# Designing an antibody Fv against a diamine N-acetyltransferase

The target is a bacterial diamine N-acetyltransferase, an enzyme that transfers acetyl groups to amines. Its site centres on an arginine-rich loop, flanked by helices and a strand.

Target sequence: MLLRDEVLVRLAAEEDIPRLAELLALLFAQEADFRPDRKRQESGLRRILEEPKVGRIYCALSGTRIVGMASLLFTVSTAEGGAAGWLEDMIVDPRWRGRGIGERLLQEVIQGARAASCRRLTLLTDGANAAAIRFYSRAGFLPSAMIPLRLPL

Starting design: VH: EVQLVESGGGLVQPGGSLRLSCAASGFTNNDIYTHWVRQAPGKGLEWVASILPVVDKIYYADSVKGRFTISADTSKNTAYLQMNSLRAEDTAVYYCARDDTGPYDDGGGREIYWGQGTLVTVSS VL: DIQMTQSPSSLSASVGDRVTITCRASQDIGSYLAWYQQKPGKAPKLLIYSANILQSGVPSRFSGSRSGTDFTLTISSLQPEDFATYYCQQDYSDDDPWTFGQGTKVEIK

A model of the two together, with the target as the first chain:
């Protein structure tokens, strides 16, 4: 049993951007060196919405209020010979946590990746975040031996 | 272990001021609300104020708006309730509470924690 | 603003009784209602969240239900440790994150 009968998940639209940026601020505030920039976050959201082949943004609503989000971004995998998906920006408003909204968002991302013919769905999470790892493992995600390396440009 | 400890309660005359503190330790999330809830002797629970410091969201009950100010110092993991213009009806045990439930539905339920409360008595 | 009206304000019951407490929201809050138990001198303890989901570690004799804006807490067979005051609480509103009902005191008969 995932959600109560009053939560809808849909694709985001342009008018949702201010609220989605508020949710992203919660997510990014946990990073040690991150400095919030509302205009930069809104610009990133708009770029995804303007180009459907870049990705999808899912939002969960309680009534008219957006209470959670998740992003599905697309790449091409030469190893798979086709599309691959990345799960990004999974966040639920603190007041709506513990109610299955995260699970509902995850299932919509998985379904969206399948509908886009993605051969896999990848995410990154902090190795110390046991709650996230348990959550994604229940949905069938498997750990990777790969370590991400980042070069600032 | 997760703990919330309220302090700063005491006896004060009407019109006086007190500042309550809610010191937190052991919490895993920093994007969570702190709530103040009070309970007058023999009465029910009354929500007072809430703060989400990471995005500066603050809420007050109508009964305290303009007299009480909630704040937080995230570097000390402490929330504060500044109570001014105190009245006899503000006499209560003041609890702080936090909902440390993460965004992931991992089957662990809610992670709501309460302190043991601090008594505020407003009396001549 | 959302108001939560509990009934009854108190009740007397014997060990083994079935106890039902109701809570009505002044507007639609969906299933965003919690039930708390409080014993004298103690902080409240969460029993049920999202109207009908039992908190971890809470005995299965406790259950919750929703019909529209009416919410019910049921204790199927009252135990000695269940004599306490019970509160419903909404956590839906944009203006007041938490609103409590006035409480129901369950006393031994």

Binder residues are marked HC (heavy chain) or LC (light chain), and unmarked residues belong to the target. Numbering is sequential along each chain, with no antibody scheme applied. All structures and outcomes here are computed, and none has been tested by experiment. Each round is compared with the working design, the best so far, which changes only when substitutions are carried forward.

## Round 1

What happens with HC P103E and HC D106L, both in CDR-H3?

Prediction: The variant is expected to be a much weaker binder. Originally, HC P103 rests against target V92 and R97, while HC D106 touches A131 and forms a salt bridge with R134. The variant cannot be placed reliably. Putting charge beside a nonpolar residue and removing a charge pair could each contribute.

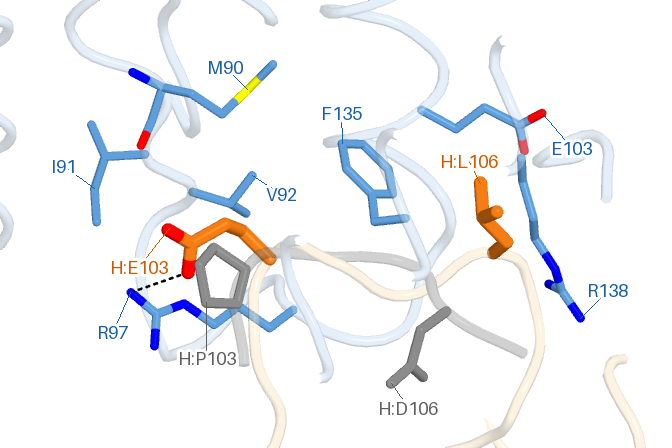
HC P103E and HC D106L near target V92, R97 and F135, with old side chains gray, new ones orange and target residues blue. These views use one predicted model apiece and draw its polar contacts as dashes; some don't hold up in repeat predictions, and the text doesn't count them.

## Round 2

How do HC T101W and HC G102D fare in the same loop?

Prediction: A much weaker binder is expected. HC T101 lies against target R97, and HC G102 grazes R97 and G98. With no trustworthy model of the new complex, crowding by tryptophan is only a guess.

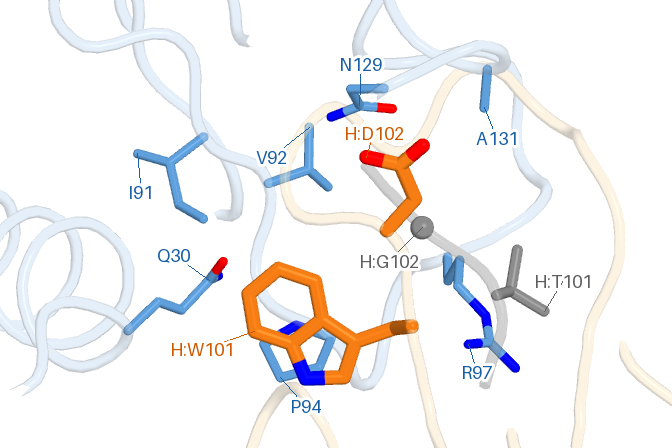
HC T101W and HC G102D near target V92, P94 and R97.

## Round 3

What follows from HC L52I in CDR-H2 and LC G30T in CDR-L1?

Prediction: This pair is expected to give a weaker binder. HC I52 meets target P94 where leucine met L26, and HC D31 also leaves L26. LC T30 adds a contact with E6. Isoleucine branches closer to the backbone and may fit less well, though neither substitution is isolated.

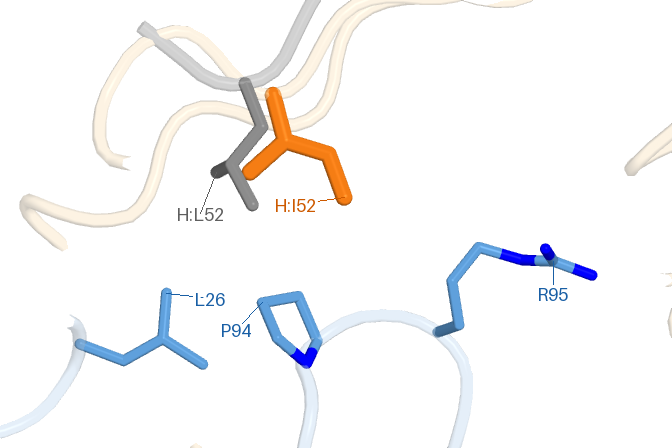
HC L52I with target L26, P94 and R95.

## Round 4

What about HC Y59F in CDR-H2 with LC G30V?

Prediction: Binding is expected to stay about the same. HC F59 loses tyrosine's faint contact with target R95, while LC V30 reaches E6. Elsewhere, LC Y32 gains a hydrogen bond to S62 and LC P97 leaves R95, so gains and losses may cancel.

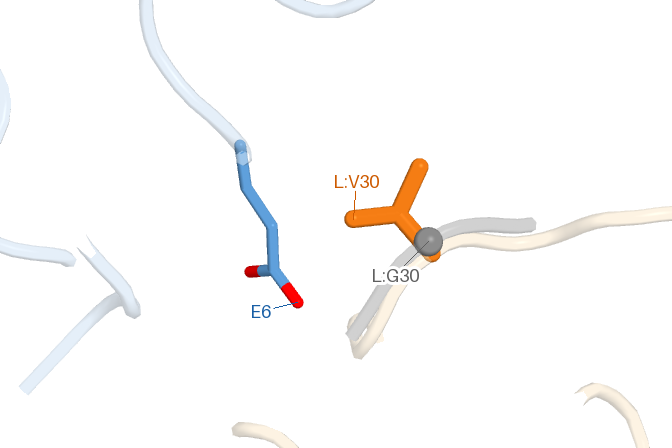
LC G30V beside target E6.

## Round 5

What comes of HC L52M and, in CDR-L3, LC D94Q?

Prediction: The result is expected to be a weaker binder. HC M52 trades target L26 for P94. LC D94 forms a salt bridge with R65, which neutral glutamine only brushes. Losing that charge pair is a plausible cost.

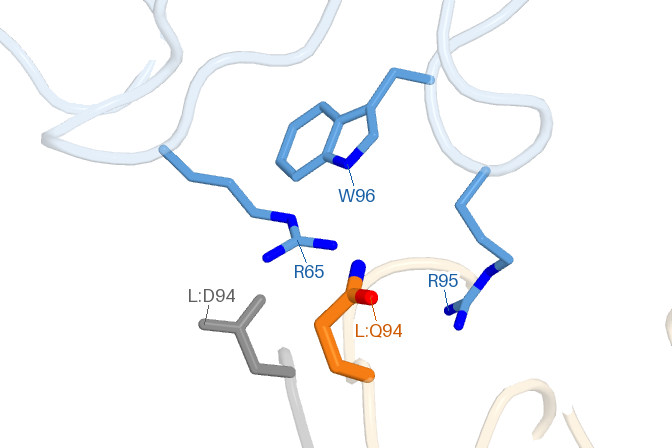
LC D94Q with target R65, R95 and W96.

## Round 6

How does the design respond to LC G30L and, in CDR-L3, LC D91E?

Prediction: It is expected to be a stronger binder, and both substitutions are carried forward. LC L30 lightly meets target E6, S62 and G63, where glycine had no steady contact. LC E91 keeps the salt bridge to R99 and adds a backbone hydrogen bond to R95. Neighbouring LC S31 gains hydrogen bonds to E6, suggesting a better seated light chain.

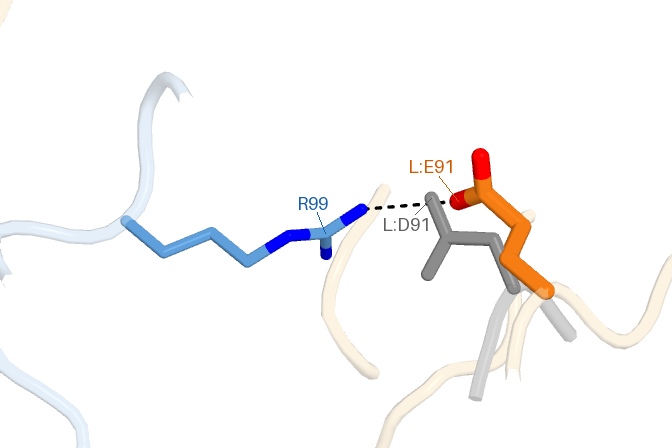
LC D91E beside target R99.

## Round 7

What if HC T101S accompanies the reversal LC E91D?

Prediction: Little change in binding is expected. Serine still contacts target R97, and aspartate keeps both the R99 salt bridge and the backbone bond to R95. Either acid seems adequate, hinting that leucine mattered more in round 6.

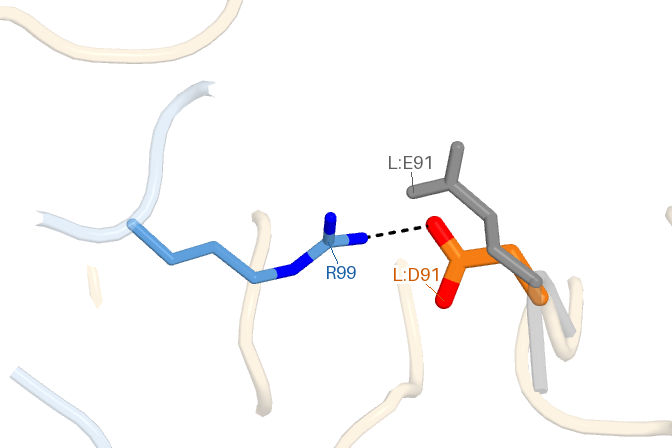
LC E91D beside target R99.

## Round 8

Where do HC P103F and LC L30Q lead?

Prediction: The variant is expected to bind about as well as the working design. HC F103 retains target R97 and adds I91, while LC Q30 replaces light contacts with hydrogen bonds to S62 and the G63 backbone. These extra contacts do not explain the unchanged outcome.

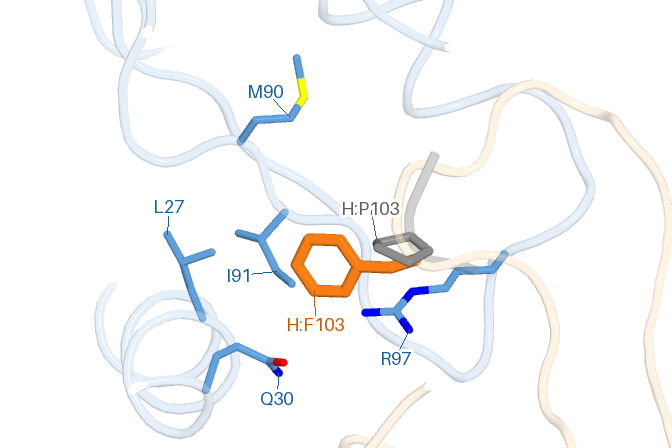
HC P103F among target L27, Q30, M90, I91 and R97.

## Round 9

What is the effect of HC L52Y with LC S31R in CDR-L1?

Prediction: The expectation is a weaker binder. HC Y52 keeps target L26 and adds P94. LC R31 lies against L3 and E6, but loses serine's hydrogen bonds to E6 without forming a salt bridge. A small hydroxyl may suit this spot better, although the tyrosine could also be responsible.

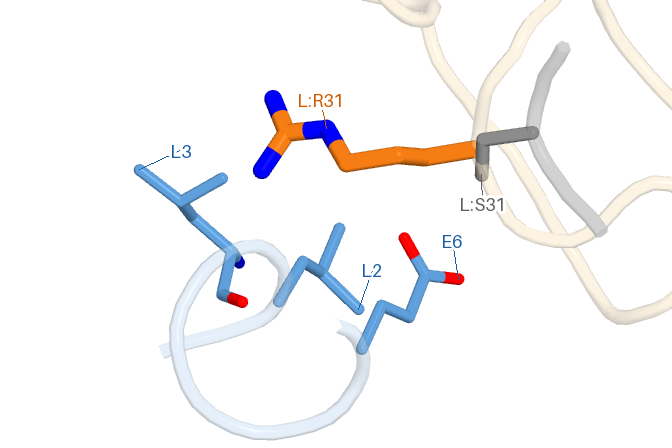
LC S31R with target L2, L3 and E6.

## Round 10

And HC L52Y paired with HC Y59R?

Prediction: This combination is expected to be a much weaker binder. Tyrosine again spans target L26 and P94, HC V55 leaves A25, and HC R59 loses the faint R95 contact. Phenylalanine lost that contact too in round 4, so the added positive charge near an arginine-rich loop is a likelier explanation.

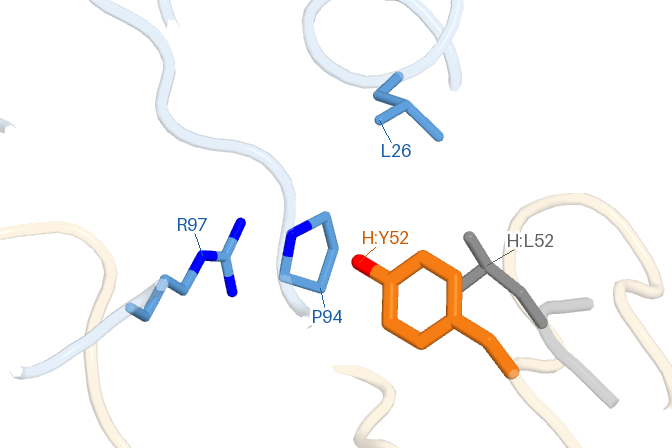
HC L52Y with target L26, P94 and R97.

## Round 11

What do HC T101S and HC P103M do together?

Prediction: They are expected to make a stronger binder, and both are carried forward. Serine preserves the contact with target R97. Proline by now touches only R97, whereas methionine also reaches M90, I91 and V92. HC G102 gains a backbone hydrogen bond with G98. Flexible methionine probably fits this nonpolar patch better than proline or phenylalanine, though serine may help the loop settle.

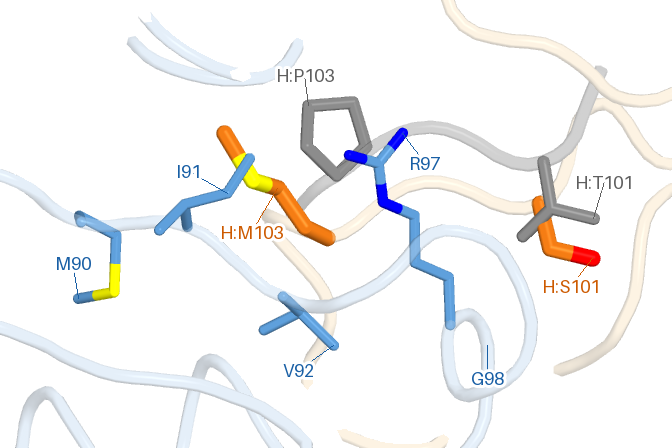
HC P103M and HC T101S with target M90, I91, V92, R97 and G98.

## Round 12

How do HC K57L in CDR-H2 and the framework substitution LC Y49F compare?

Prediction: A weaker binder is expected here. Neither residue at HC 57 has a steady contact, and both rings at LC 49 merely skim target G98, so local contacts explain little. Elsewhere, HC D31 loses its salt bridge to R97 and LC S50 its hydrogen bond to R99.

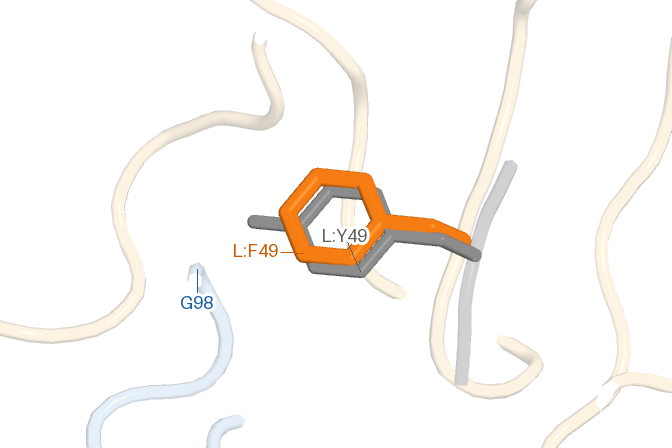
LC Y49F beside target G98.

## Round 13

What results from HC V54I in CDR-H2 with HC G102D?

Prediction: The design is expected to become a stronger binder, and both substitutions are carried forward. Isoleucine's extra carbon extends the contact from target A29 to Q30. HC D102 retains the backbone bond with G98, and its charge may suit the nearby arginines. HC D106 regains A131 and R134, and the HC Y104 backbone bonds to R138. Aspartate is thus tolerated here, casting suspicion on tryptophan in round 2, although the surrounding loop has changed.

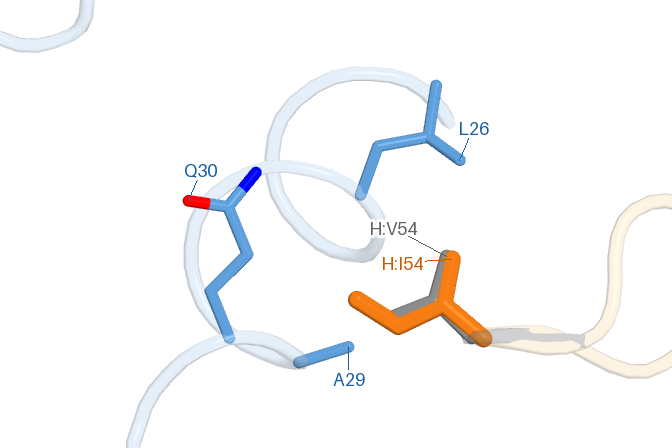
HC V54I with target L26, A29 and Q30.

## Round 14

What happens with HC Y33W in CDR-H1 and HC G109D in CDR-H3?

Prediction: The outcome is expected to be a much weaker binder. Tyrosine covers target P94 and R95, but tryptophan keeps only R95. HC D109 loses glycine's slight contact with G98, and HC D105 loses hydrogen bonds to the G98 and R99 backbone. Either larger side chain could disturb the fit.

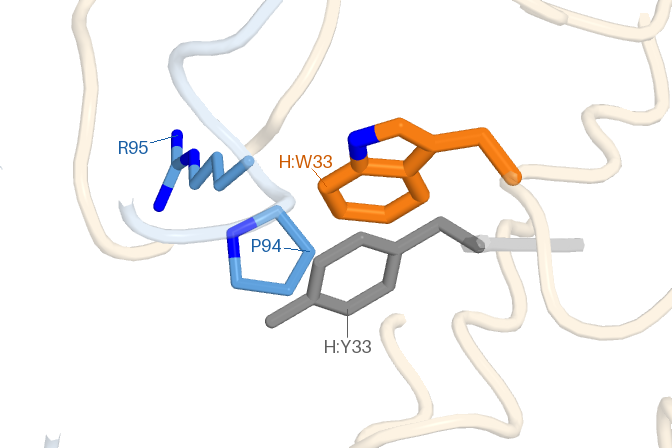
HC Y33W with target P94 and R95.

## Round 15

What about HC D106M with LC N52F in CDR-L2?

Prediction: These are expected to yield a weaker binder. Methionine gives up target A131 and the R134 salt bridge for E103, F135 and R138, while LC F52 contacts M1 instead of L3. HC D105 also loses bonds to the R99 and G100 backbone. The acid at HC 106 may help position the loop.

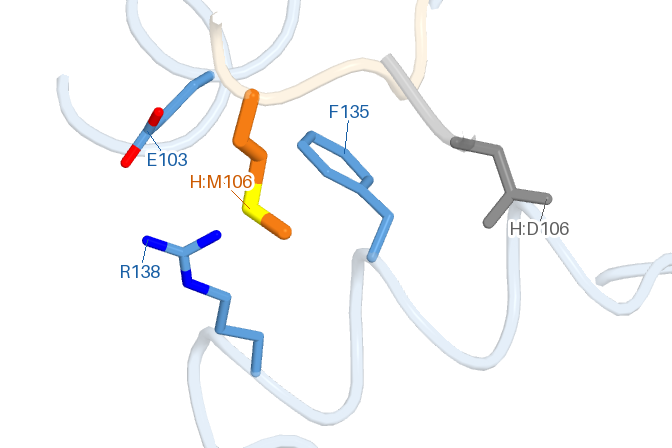
HC D106M with target E103, F135 and R138, the old binder laid onto the new pose.

## Round 16

How does HC Y33G fare with LC Y49F?

Prediction: The variant is expected to be a much weaker binder. Glycine loses target P94 and R95, though HC I32 and HC L52 pick up contacts there. LC F49 only brushes G98 and R99. Since LC Y49F accompanied a smaller decline in round 12, the missing HC 33 ring probably accounts for much of this one.

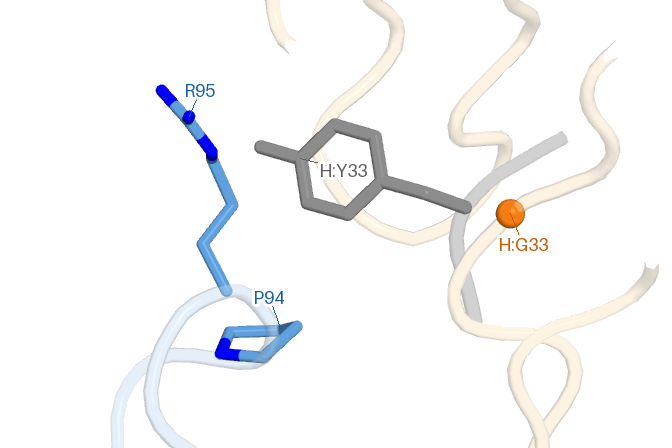
HC Y33G with target P94 and R95.

## What the target wants from a binder

The best design comes from round 13 and is expected to be a much stronger binder than the start, with a confidently modelled interface. It carries HC V54I, T101S, G102D and P103M, plus LC G30L and D91E.

Final design: VH: EVQLVESGGGLVQPGGSLRLSCAASGFTNNDIYTHWVRQAPGKGLEWVASILPIVDKIYYADSVKGRFTISADTSKNTAYLQMNSLRAEDTAVYYCARDDSDMYDDGGGREIYWGQGTLVTVSS VL: DIQMTQSPSSLSASVGDRVTITCRASQDILSYLAWYQQKPGKAPKLLIYSANILQSGVPSRFSGSRSGTDFTLTISSLQPEDFATYYCQQEYSDDDPWTFGQGTKVEIK

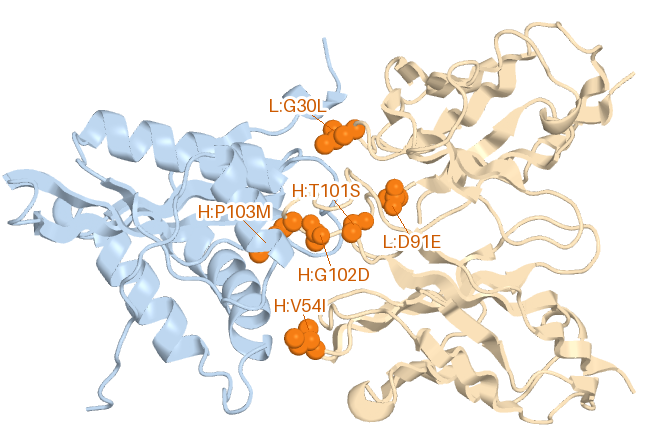
The whole final complex, target pale blue and binder pale orange, with side chains that differ from the start as orange spheres.

The predictions favor acids facing the target's arginines: HC D31 at R97, HC D106 at R134, either acid at LC 91 for R99, and LC D94 at R65. HC D102 and HC D105 secure the target's loop through its backbone, while LC S31 hydrogen-bonds to E6.

They also favor well-fitted nonpolar surfaces: methionine at HC 103 against M90 to V92, tyrosine at HC 33 over P94 and R95, and isoleucine at HC 54 beside A29 and Q30. HC Y104 covers A131, A132 and F135 but is never varied. HC 101 appears to need a small side chain, and LC 30 accepts leucine or glutamine.

The predictions discourage neutralizing HC D106 or LC D94, replacing HC Y33 or HC L52, placing tryptophan at HC 101 or glutamate at HC 103, and introducing arginine at HC 59 or LC 31. Because substitutions come in pairs, these preferences for single positions remain inferences.